A lysine projecting from one helix is the landmark of this site on CutA, a cation tolerance protein from Endozoicomonas. Our binder is an antibody Fv, with heavy (HC) and light (LC) chains each numbered sequentially.

Target: MKNSTEFCMVQTTCPNQQEADAHARAIIKKRLGACVQSSPIHSYYMWEGEVQSDSEVLLRIKTTCERYTALEQYLKAEHSYDVPQVIMIPIENGLPEYLDWVREETTLSSQ

Starting design: VH: QVQLQESGAEVMKPGASVKISCKATGYNLKTYILEWMKQRPGGGLEYIGEIWQLIEFKYYNEKFKGKATFTADTSSNTAYMQLSSLTSEDSAVYYCARPDNNQYYWGQGTTLTVSS VL: DIELTQSPATLSVTPGDSVSLSCRASQSISNFLHWYQQKSHEPPRLLIKYATKSISGIPSRFSGSGSGTDFTLSINSVETEDFGMYFCGQSLSDTKTFGGGTKLEIK

The two are predicted to dock like this:
């Protein structure tokens, strides 16, 4: 069984592209993720006894498991949803040069 | 309960430096972003910048680069802002604040008066 | 920097009146607009986040509307504790900016 991995993808959703873009820029600038990809989605869920349907923007954030706690705290504090989706998906394997780049871009640096 | 307690009012001469403290209680200062704001008499707020110790991050508004310097002491749960080369334009109330999704916690403000 | 312009500079009203305060941004800020109340000798207090979202503990007579460049804070049936300064602030850009304020005072 796989124990721990160094890398992960974190997912969150935003109500629109403008908020998604703002979070993406902040996440990169704070080195909480190396790459943030966005895509439009349609979400379905139960709320107050009825199925809801919303258009949202999904963010996929490539980062390290070491940064996850800080990334979660950022999203909890800055997200417009009261309880946003923030889930971590471990990356089992990837192109070594790409994963090296993810590590470099999420390593803390003097500012 | 989250509280931010700032240091007391300061009266300073031009050219001096001052260090304003912001002590956090009810939470670990390291884990949250802390912002600093300036408010001149009768005026609106001006954002100075922010510090986030968890990731060793600092951001300064360009207008305050070279004027303001942020530090923090995690053992005393206290943040600091130093203002250098004081002029009368630095006379204002200075706030530390912690943004949050449901709350926005503010210190009580530190009044700085710079006079010759 | 994104400039926020508030109007009017002063509103003189009687308790019980309903009022609207305006904030205009120099460029679109989507819904990244927040409203604050500040009473004399006190720090600001967040009233409305993201243009329209209520804050726990803030009376329901406060509501916000707008998006893009034009935003409004509405106070239905002003109470005596509502007098003071009101600011809008934007959080879209790295450097947050605030409006100059609207003073709500008793007529």
């Amino acid at each position: 069984m796989k124990n721990s991995t160094e890398f992960c993808m974190v997912q969150t959703t935003c109500p629109n592209q403008q908020e998604a873009d703002a979070h993406a820029r902040a996440i990169i600038k704070k080195r909480l993720g190396a790459c943030v990809q966005s895509s439009p989605i349609h979400s379905y869920y139960m709320w107050e006894g009825e199925v809801q349907s919303d258009s949202e923007v999904l963010l996929r954030i490539k980062t390290t498991c070491e940064r996850y706690t800080a990334l979660e705290q950022y999203l909890k504090a800055e997200h417009s949803y009261d309880v946003p989706q923030v889930i971590m998906i471990p990356i089992e394997n990837g192109l070594p040069e790409y994963l090296d780049w993810v590590r470099e871009e999420t390593t803390l640096s003097s500012q | 309960q989250v509280q931010l307690q700032e240091s007391g009012a300061e009266v300073m001469k031009p050219g001096a430096s001052v260090k304003i403290s912001c002590k956090a209680t009810g939470y670990n200062l390291k884990t949250y972003i802390l912002e600093w704001m300036k408010q001149r008499p009768g005026g609106g707020l001006e954002y100075i910048g922010e510090i986030w110790q968890l990731i060793e991050f600092k951001y300064y508004n360009e207008k305050f680069k070279g004027k303001a310097t942020f530090t923090a002491d995690t053992s005393s749960n206290t943040a600091y802002m130093q203002l250098s080369s004081l002029t009368s334009e630095d006379s204002a109330v200075y706030y530390c604040a912690r943004p949050d999704n449901n709350q926005y916690y503010w210190g009580q403000g530190t009044t700085l008066t710079v006079s010759s | 920097d994104i400039e926020l312009t508030q109007s009017p500079a002063t509103l003189s009203v009687t308790p019980g009146d309903s009022v609207s305060l305006s904030c205009r941004a120099s460029q679109s800020i989507s819904n990244f607009l927040h409203w604050y109340q500040q009473k004399s000798h006190e720090p600001p207090r967040l009233l409305i986040k993201y243009a329209t979202k209520s804050i726990s503990g803030i009376p329901s007579r406060f509501s916000g509307s707008g998006s893009g460049t034009d935003f409004t804070l509405s106070i239905n049936s002003v109470e005596t504790e509502d007098f003071g300064m009101y600011f809008c602030g934007q959080s879209l850009s790295d450097t947050k900016t605030f409006g100059g304020g609207t003073k709500l005072e008793i007529k």

That lysine, K30, forms a salt bridge with HC E50, while HC W52, I55 and F57 lie against it. Binder residues carry HC or LC, and unprefixed residues belong to the target. Every structure and outcome here is computed, and none is measured. Each variant is compared with the current lead, initially the starting design.

## Variant 1: HC 32 and 102

With HC Y to R at position 32 and N to S at position 102 in place, predicted binding stays about level. The tyrosine rests against Q73, whereas arginine only grazes A77. Serine gives up a faint contact with D82, and LC L92 now meets Q18. We keep the starting design.

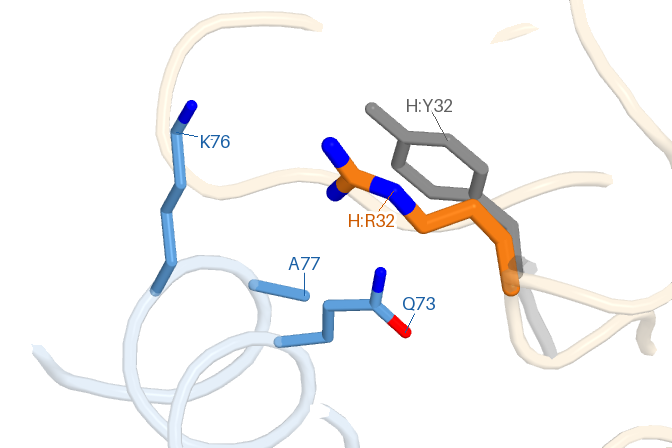
HC Y to R at position 32 beside Q73, K76 and A77, with the old side chain gray, the new one orange and the target blue. Each close-up shows one of several predicted models, with close polar atoms joined by dashes; some don't hold up in repeat predictions, and the text doesn't count them.

## Variant 2: HC 56

Introduced into the binder, HC E to R at position 56 gives a predicted affinity that is roughly conserved. Both side chains lie against L108, probably through their carbon stems, so charge seems to matter little.

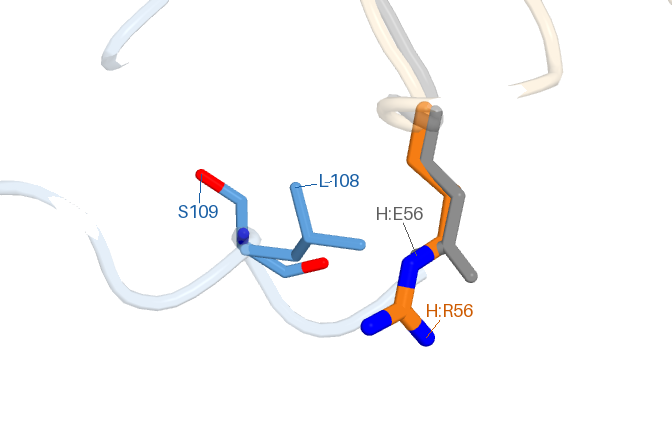
HC E to R at position 56, near L108 and S109.

## Variant 3: LC 28

Modelled binding under LC S to G at position 28 is essentially preserved. Serine only brushes Q18, so glycine has little to lose.

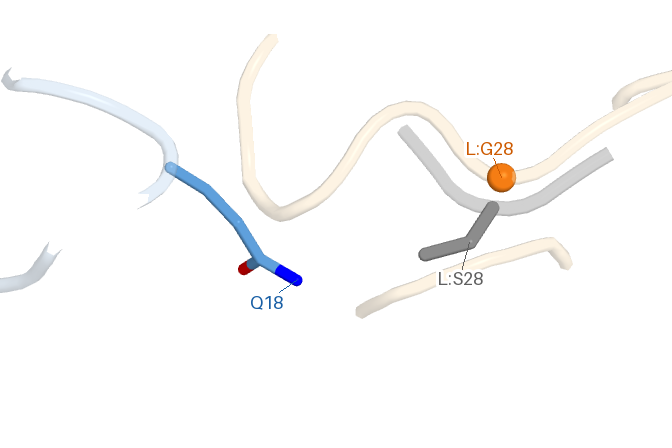
LC S to G at position 28, near Q18.

## Variant 4: HC 57, LC 28 and 50

Together, HC F to R at position 57, LC S to G at position 28 and LC Y to E at position 50 are expected to lower affinity sharply. No reliable pose emerges. The glycine is tolerated alone, so suspicion falls on the lost rings: HC F57 against K30, and LC Y50, which touches S80 and hydrogen-bonds to the E78 backbone.

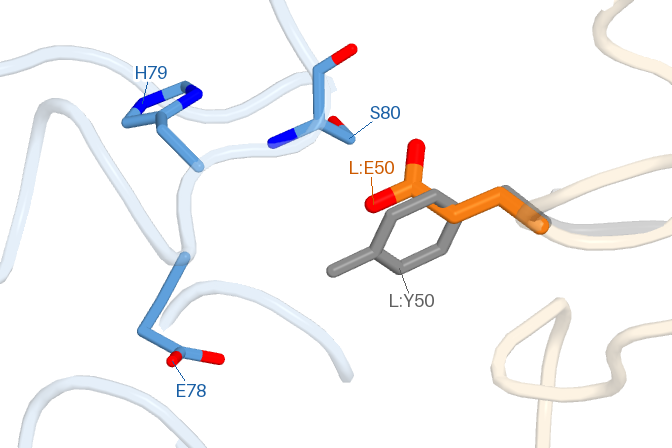
LC Y to E at position 50, laid onto the earlier pose near E78, H79 and S80.

## Variant 5: HC 100 and 102, LC 92

If HC D to T at position 100, HC N to S at position 102 and LC L to V at position 92 are tested, they should come out behind the current lead. All three positions touch the target only lightly. HC N101 loses its hydrogen bond to the H79 backbone, but variant 2 does too without penalty, so the contacts leave this drop unexplained.

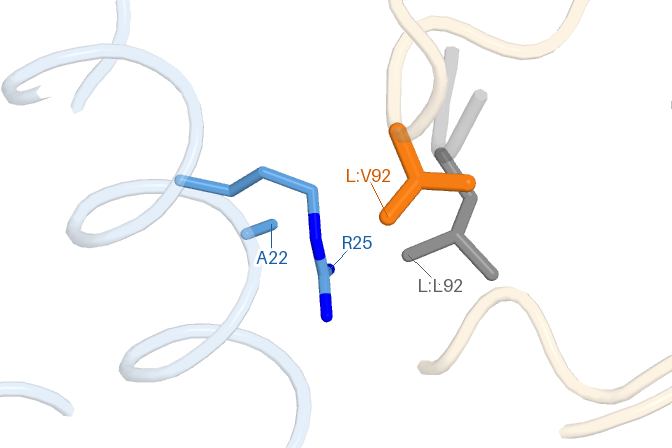
LC L to V at position 92, near A22 and R25.

## Variant 6: HC 31 and 54, LC 50

In this model, HC T to S at position 31, HC L to E at position 54 and LC Y to R at position 50 appear to leave binding no better or worse. HC 31 still skims Q73, and HC 54 leaves A70. Arginine keeps the S80 contact and trades the E78 backbone bond for a salt bridge with E19, which may compensate.

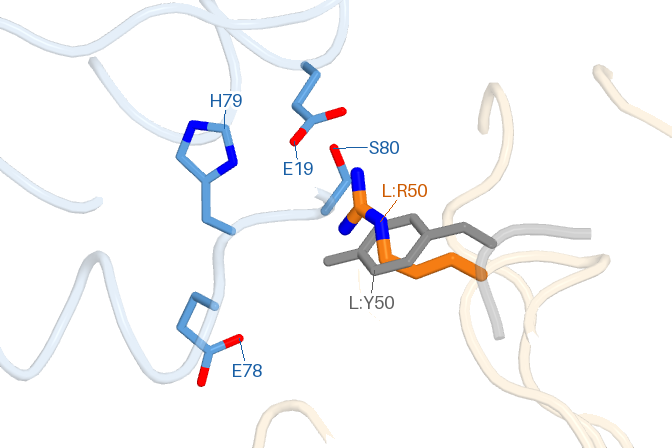
LC Y to R at position 50, among E19, E78, H79 and S80.

## Variant 7: HC 54, LC 32

With HC L to Q at position 54 and LC F to M at position 32 in place, predicted binding rises. Glutamine leaves A70 and grazes L108, while methionine keeps E19 and A22 but releases Q18. A flexible chain may fit this helix better than a ring, though neither swap is isolated. Both carry forward as the current lead.

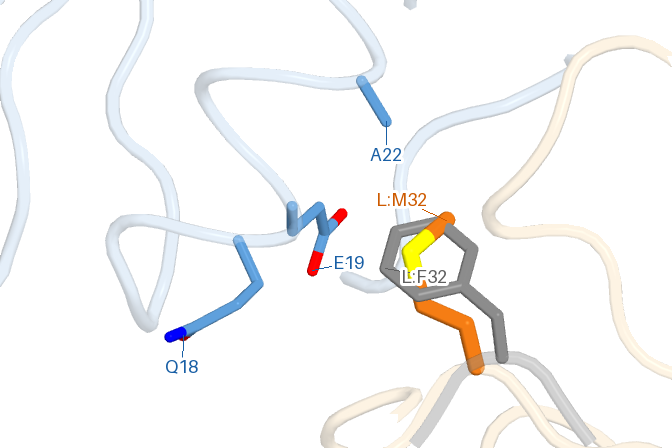
LC F to M at position 32, beside Q18, E19 and A22.

## Variant 8: LC 50

Introduced alone, LC Y to E at position 50 gives a predicted affinity that is compromised. Glutamate still reaches S80 but loses H79 and the E78 backbone bond. It also places negative charge near E19, so repulsion probably adds to the cost.

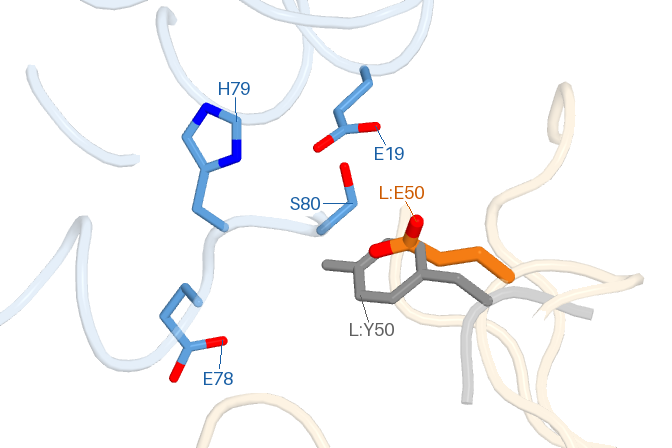
LC Y to E at position 50, among E19, E78, H79 and S80.

## Variant 9: HC 101, LC 50

Modelled binding under HC N to Y at position 101 and LC Y to Q at position 50 is impaired. Asparagine hydrogen-bonds to the backbone of K76, H79 and Y81, whereas tyrosine merely leans on K76 and D82. Glutamine retains only S80. Either loss of backbone bonding could be responsible.

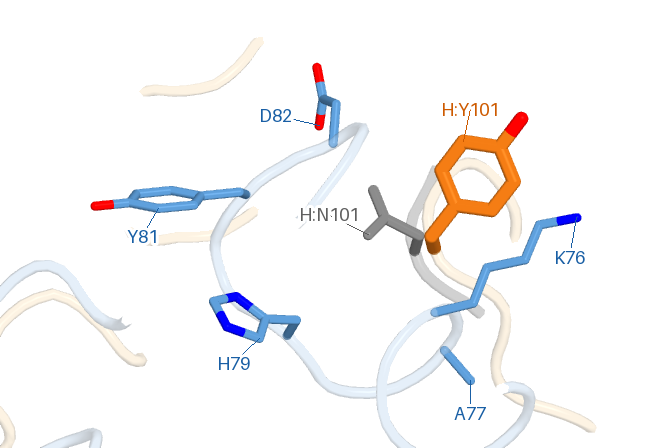
HC N to Y at position 101, near K76, H79, Y81 and D82.

## Variant 10: HC 100

HC D to S at position 100 is expected to leave affinity largely intact. Either residue just skims A77. Elsewhere, LC K49 replaces LC K53 as the salt-bridge partner of D82. The current lead stands.

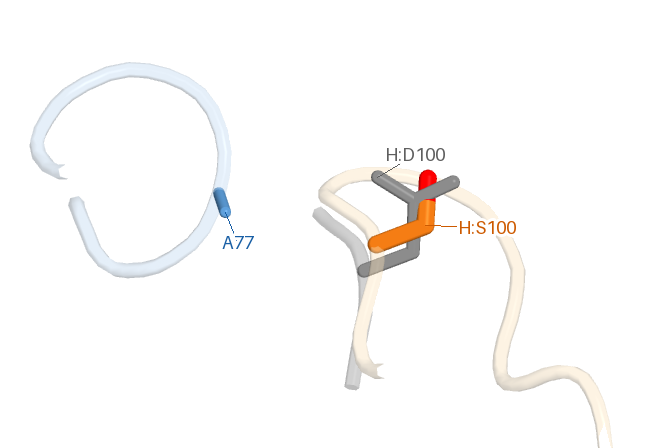
HC D to S at position 100, near A77.

## Variant 11: HC 101, LC 94

If HC N to R at position 101 and LC D to T at position 94 are tested, they should trail the current lead. Arginine bonds to the D82 backbone but abandons asparagine's partners. Threonine, being neutral, cannot keep the salt bridge with K29. Both losses plausibly contribute.

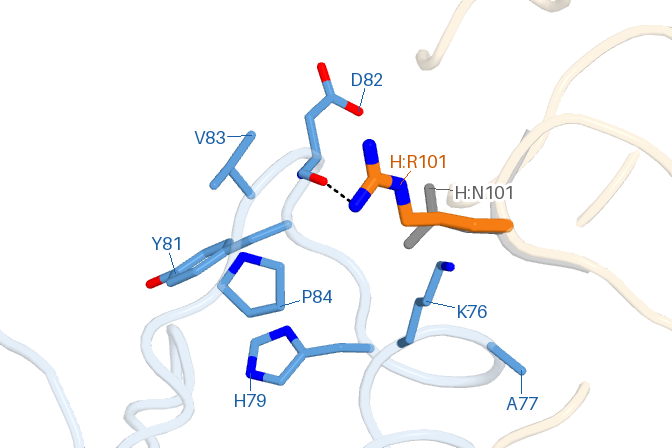
HC N to R at position 101, near K76, H79, Y81 and D82.

## Variant 12: HC 32, LC 53 and 92

In this model, HC Y to H at position 32, LC K to S at position 53 and LC L to T at position 92 appear to leave the binder better at binding the target. Histidine keeps a ring against Q73 and adds a hydrogen bond to it, a plausible but unisolated gain. Serine drops the D82 salt bridge, which LC K49 takes over, and threonine leaves Q18. All three carry forward.

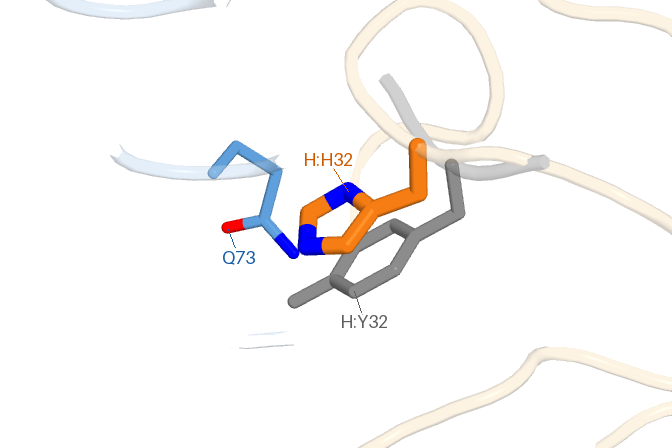
HC Y to H at position 32, beside Q73.

## Variant 13: HC 101, LC 31 and 94

With HC N to H at position 101, LC N to Q at position 31 and LC D to P at position 94 in place, predicted binding falls steeply. The pose is too uncertain to read. The replaced residues bond, respectively, to the backbone of K76, Y81 and D82, to N16 and to K29, so blame cannot be assigned.

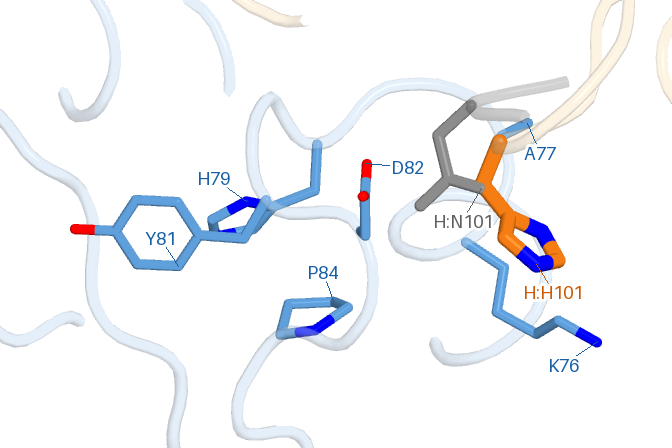
HC N to H at position 101, laid onto the earlier pose near K76, Y81 and D82.

## Variant 14: HC 101, LC 28 and 50

Introduced together, HC N to S at position 101, LC S to E at position 28 and LC Y to K at position 50 give a predicted affinity that is severely compromised. Lysine pairs with E19 and keeps the E78 bond, and LC 28 remains marginal. Serine, perhaps too short, loses asparagine's backbone bonds, making it the likeliest cause.

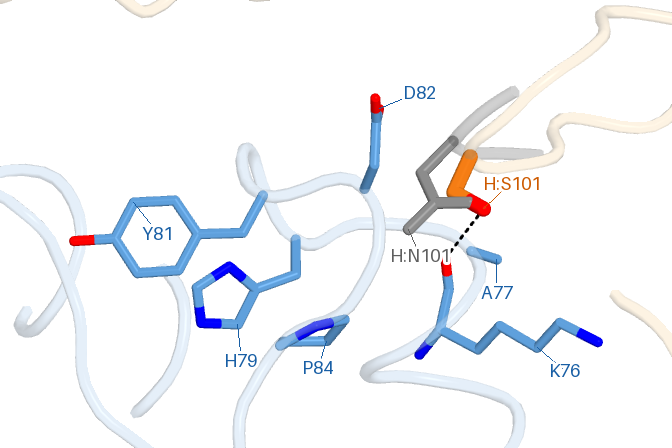
HC N to S at position 101, near K76, A77, Y81 and D82.

## Variant 15: HC 55

Modelled binding under HC I to V at position 55 is improved. Isoleucine presses on K30 and L32, while valine touches them only lightly. HC I33 now meets K30, and HC E56 hydrogen-bonds to S110, so the smaller side chain may let its neighbours settle closer. This becomes the current lead.

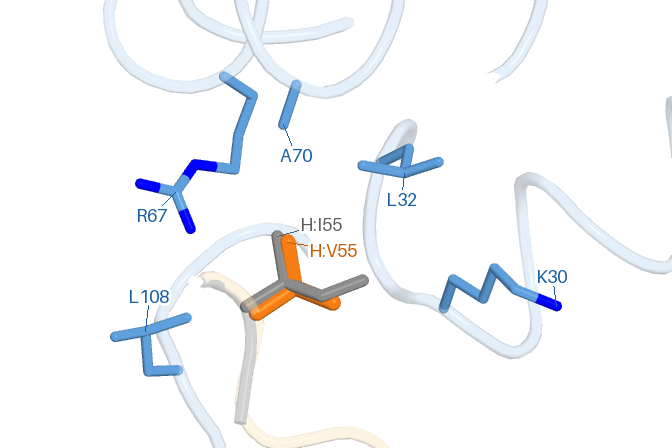
HC I to V at position 55, among K30, L32, R67, A70 and L108.

## Variant 16: HC 102

HC N to H at position 102 is expected to leave affinity about unchanged. Asparagine has no stable partner, whereas histidine rests on D82 and bonds to its backbone. An added contact need not bring a gain, and the swap is not kept.

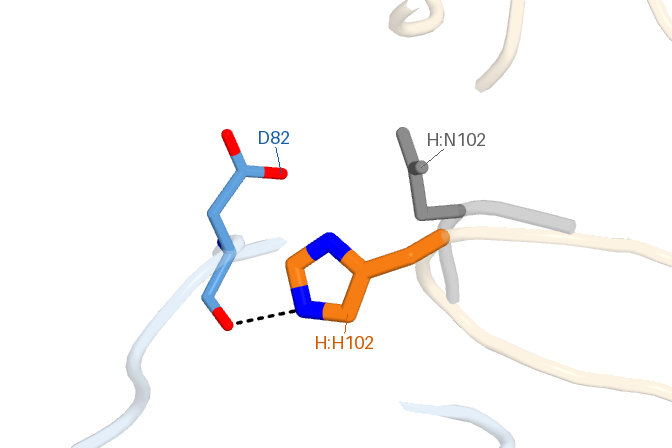
HC N to H at position 102, beside D82.

## Variant 17: HC 32 and 101

If HC H to Y at position 32 and N to P at position 101 are tested, they should come out behind the current lead. The restored tyrosine loses Q73. Proline, with neither a backbone NH nor a side-chain amide, loses the bonds to A77, Y81 and D82. Either could explain the decline.

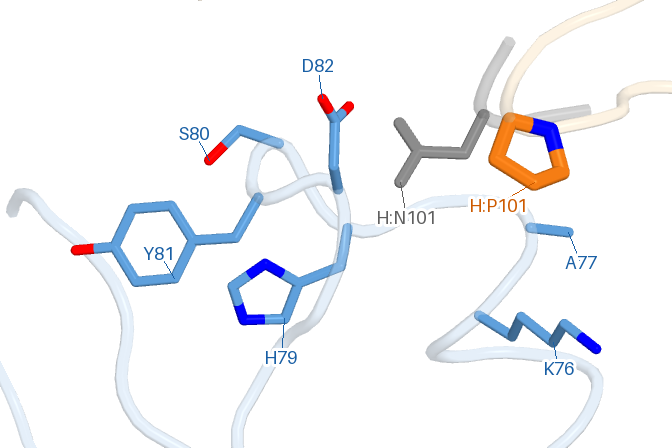
HC N to P at position 101, near K76, A77, Y81 and D82.

## What this target wants

The best design overall is variant 15, predicted to bind far better than the start. It carries HC H32, Q54 and V55 with LC M32, S53 and T92.

Final design: VH: QVQLQESGAEVMKPGASVKISCKATGYNLKTHILEWMKQRPGGGLEYIGEIWQQVEFKYYNEKFKGKATFTADTSSNTAYMQLSSLTSEDSAVYYCARPDNNQYYWGQGTTLTVSS VL: DIELTQSPATLSVTPGDSVSLSCRASQSISNMLHWYQQKSHEPPRLLIKYATSSISGIPSRFSGSGSGTDFTLSINSVETEDFGMYFCGQSTSDTKTFGGGTKLEIK

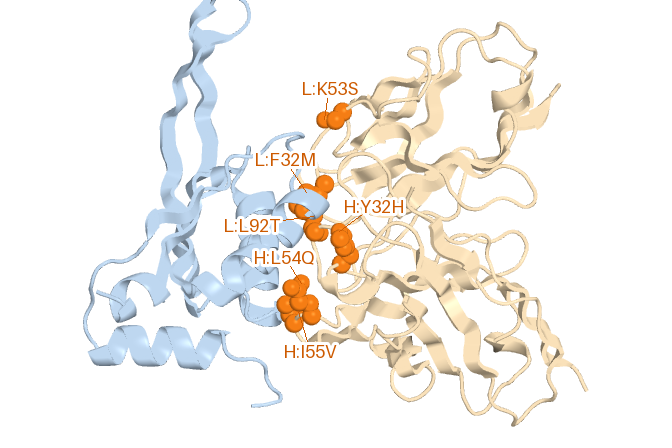
The final complex, with the target pale blue, the binder pale orange and the changed side chains as orange spheres.

The predictions favor meeting the target's lysines with acids: HC E50 for K30 and LC D94 for K29. HC W52 and F57 supply aromatic cover around K30, although none of these positions is tested alone. Nearby, valine is preferred to isoleucine at HC 55.

They also favor asparagine at HC 101, whose compact amide suits the backbone around Y81 and D82. Every variant replacing it fares worse, though always alongside other swaps. Tyrosine at LC 50 combines packing with a bond to the E78 backbone, and arginine there appears tolerable. Histidine at HC 32, facing Q73, and methionine at LC 32, over E19 and A22, each belong to a favored combination.

Avoid an acid at LC 50, close to E19, and be wary of trading backbone hydrogen bonds for bulk. HC 56, 100 and 102 and LC 28 accept the single swaps tried, with little predicted gain.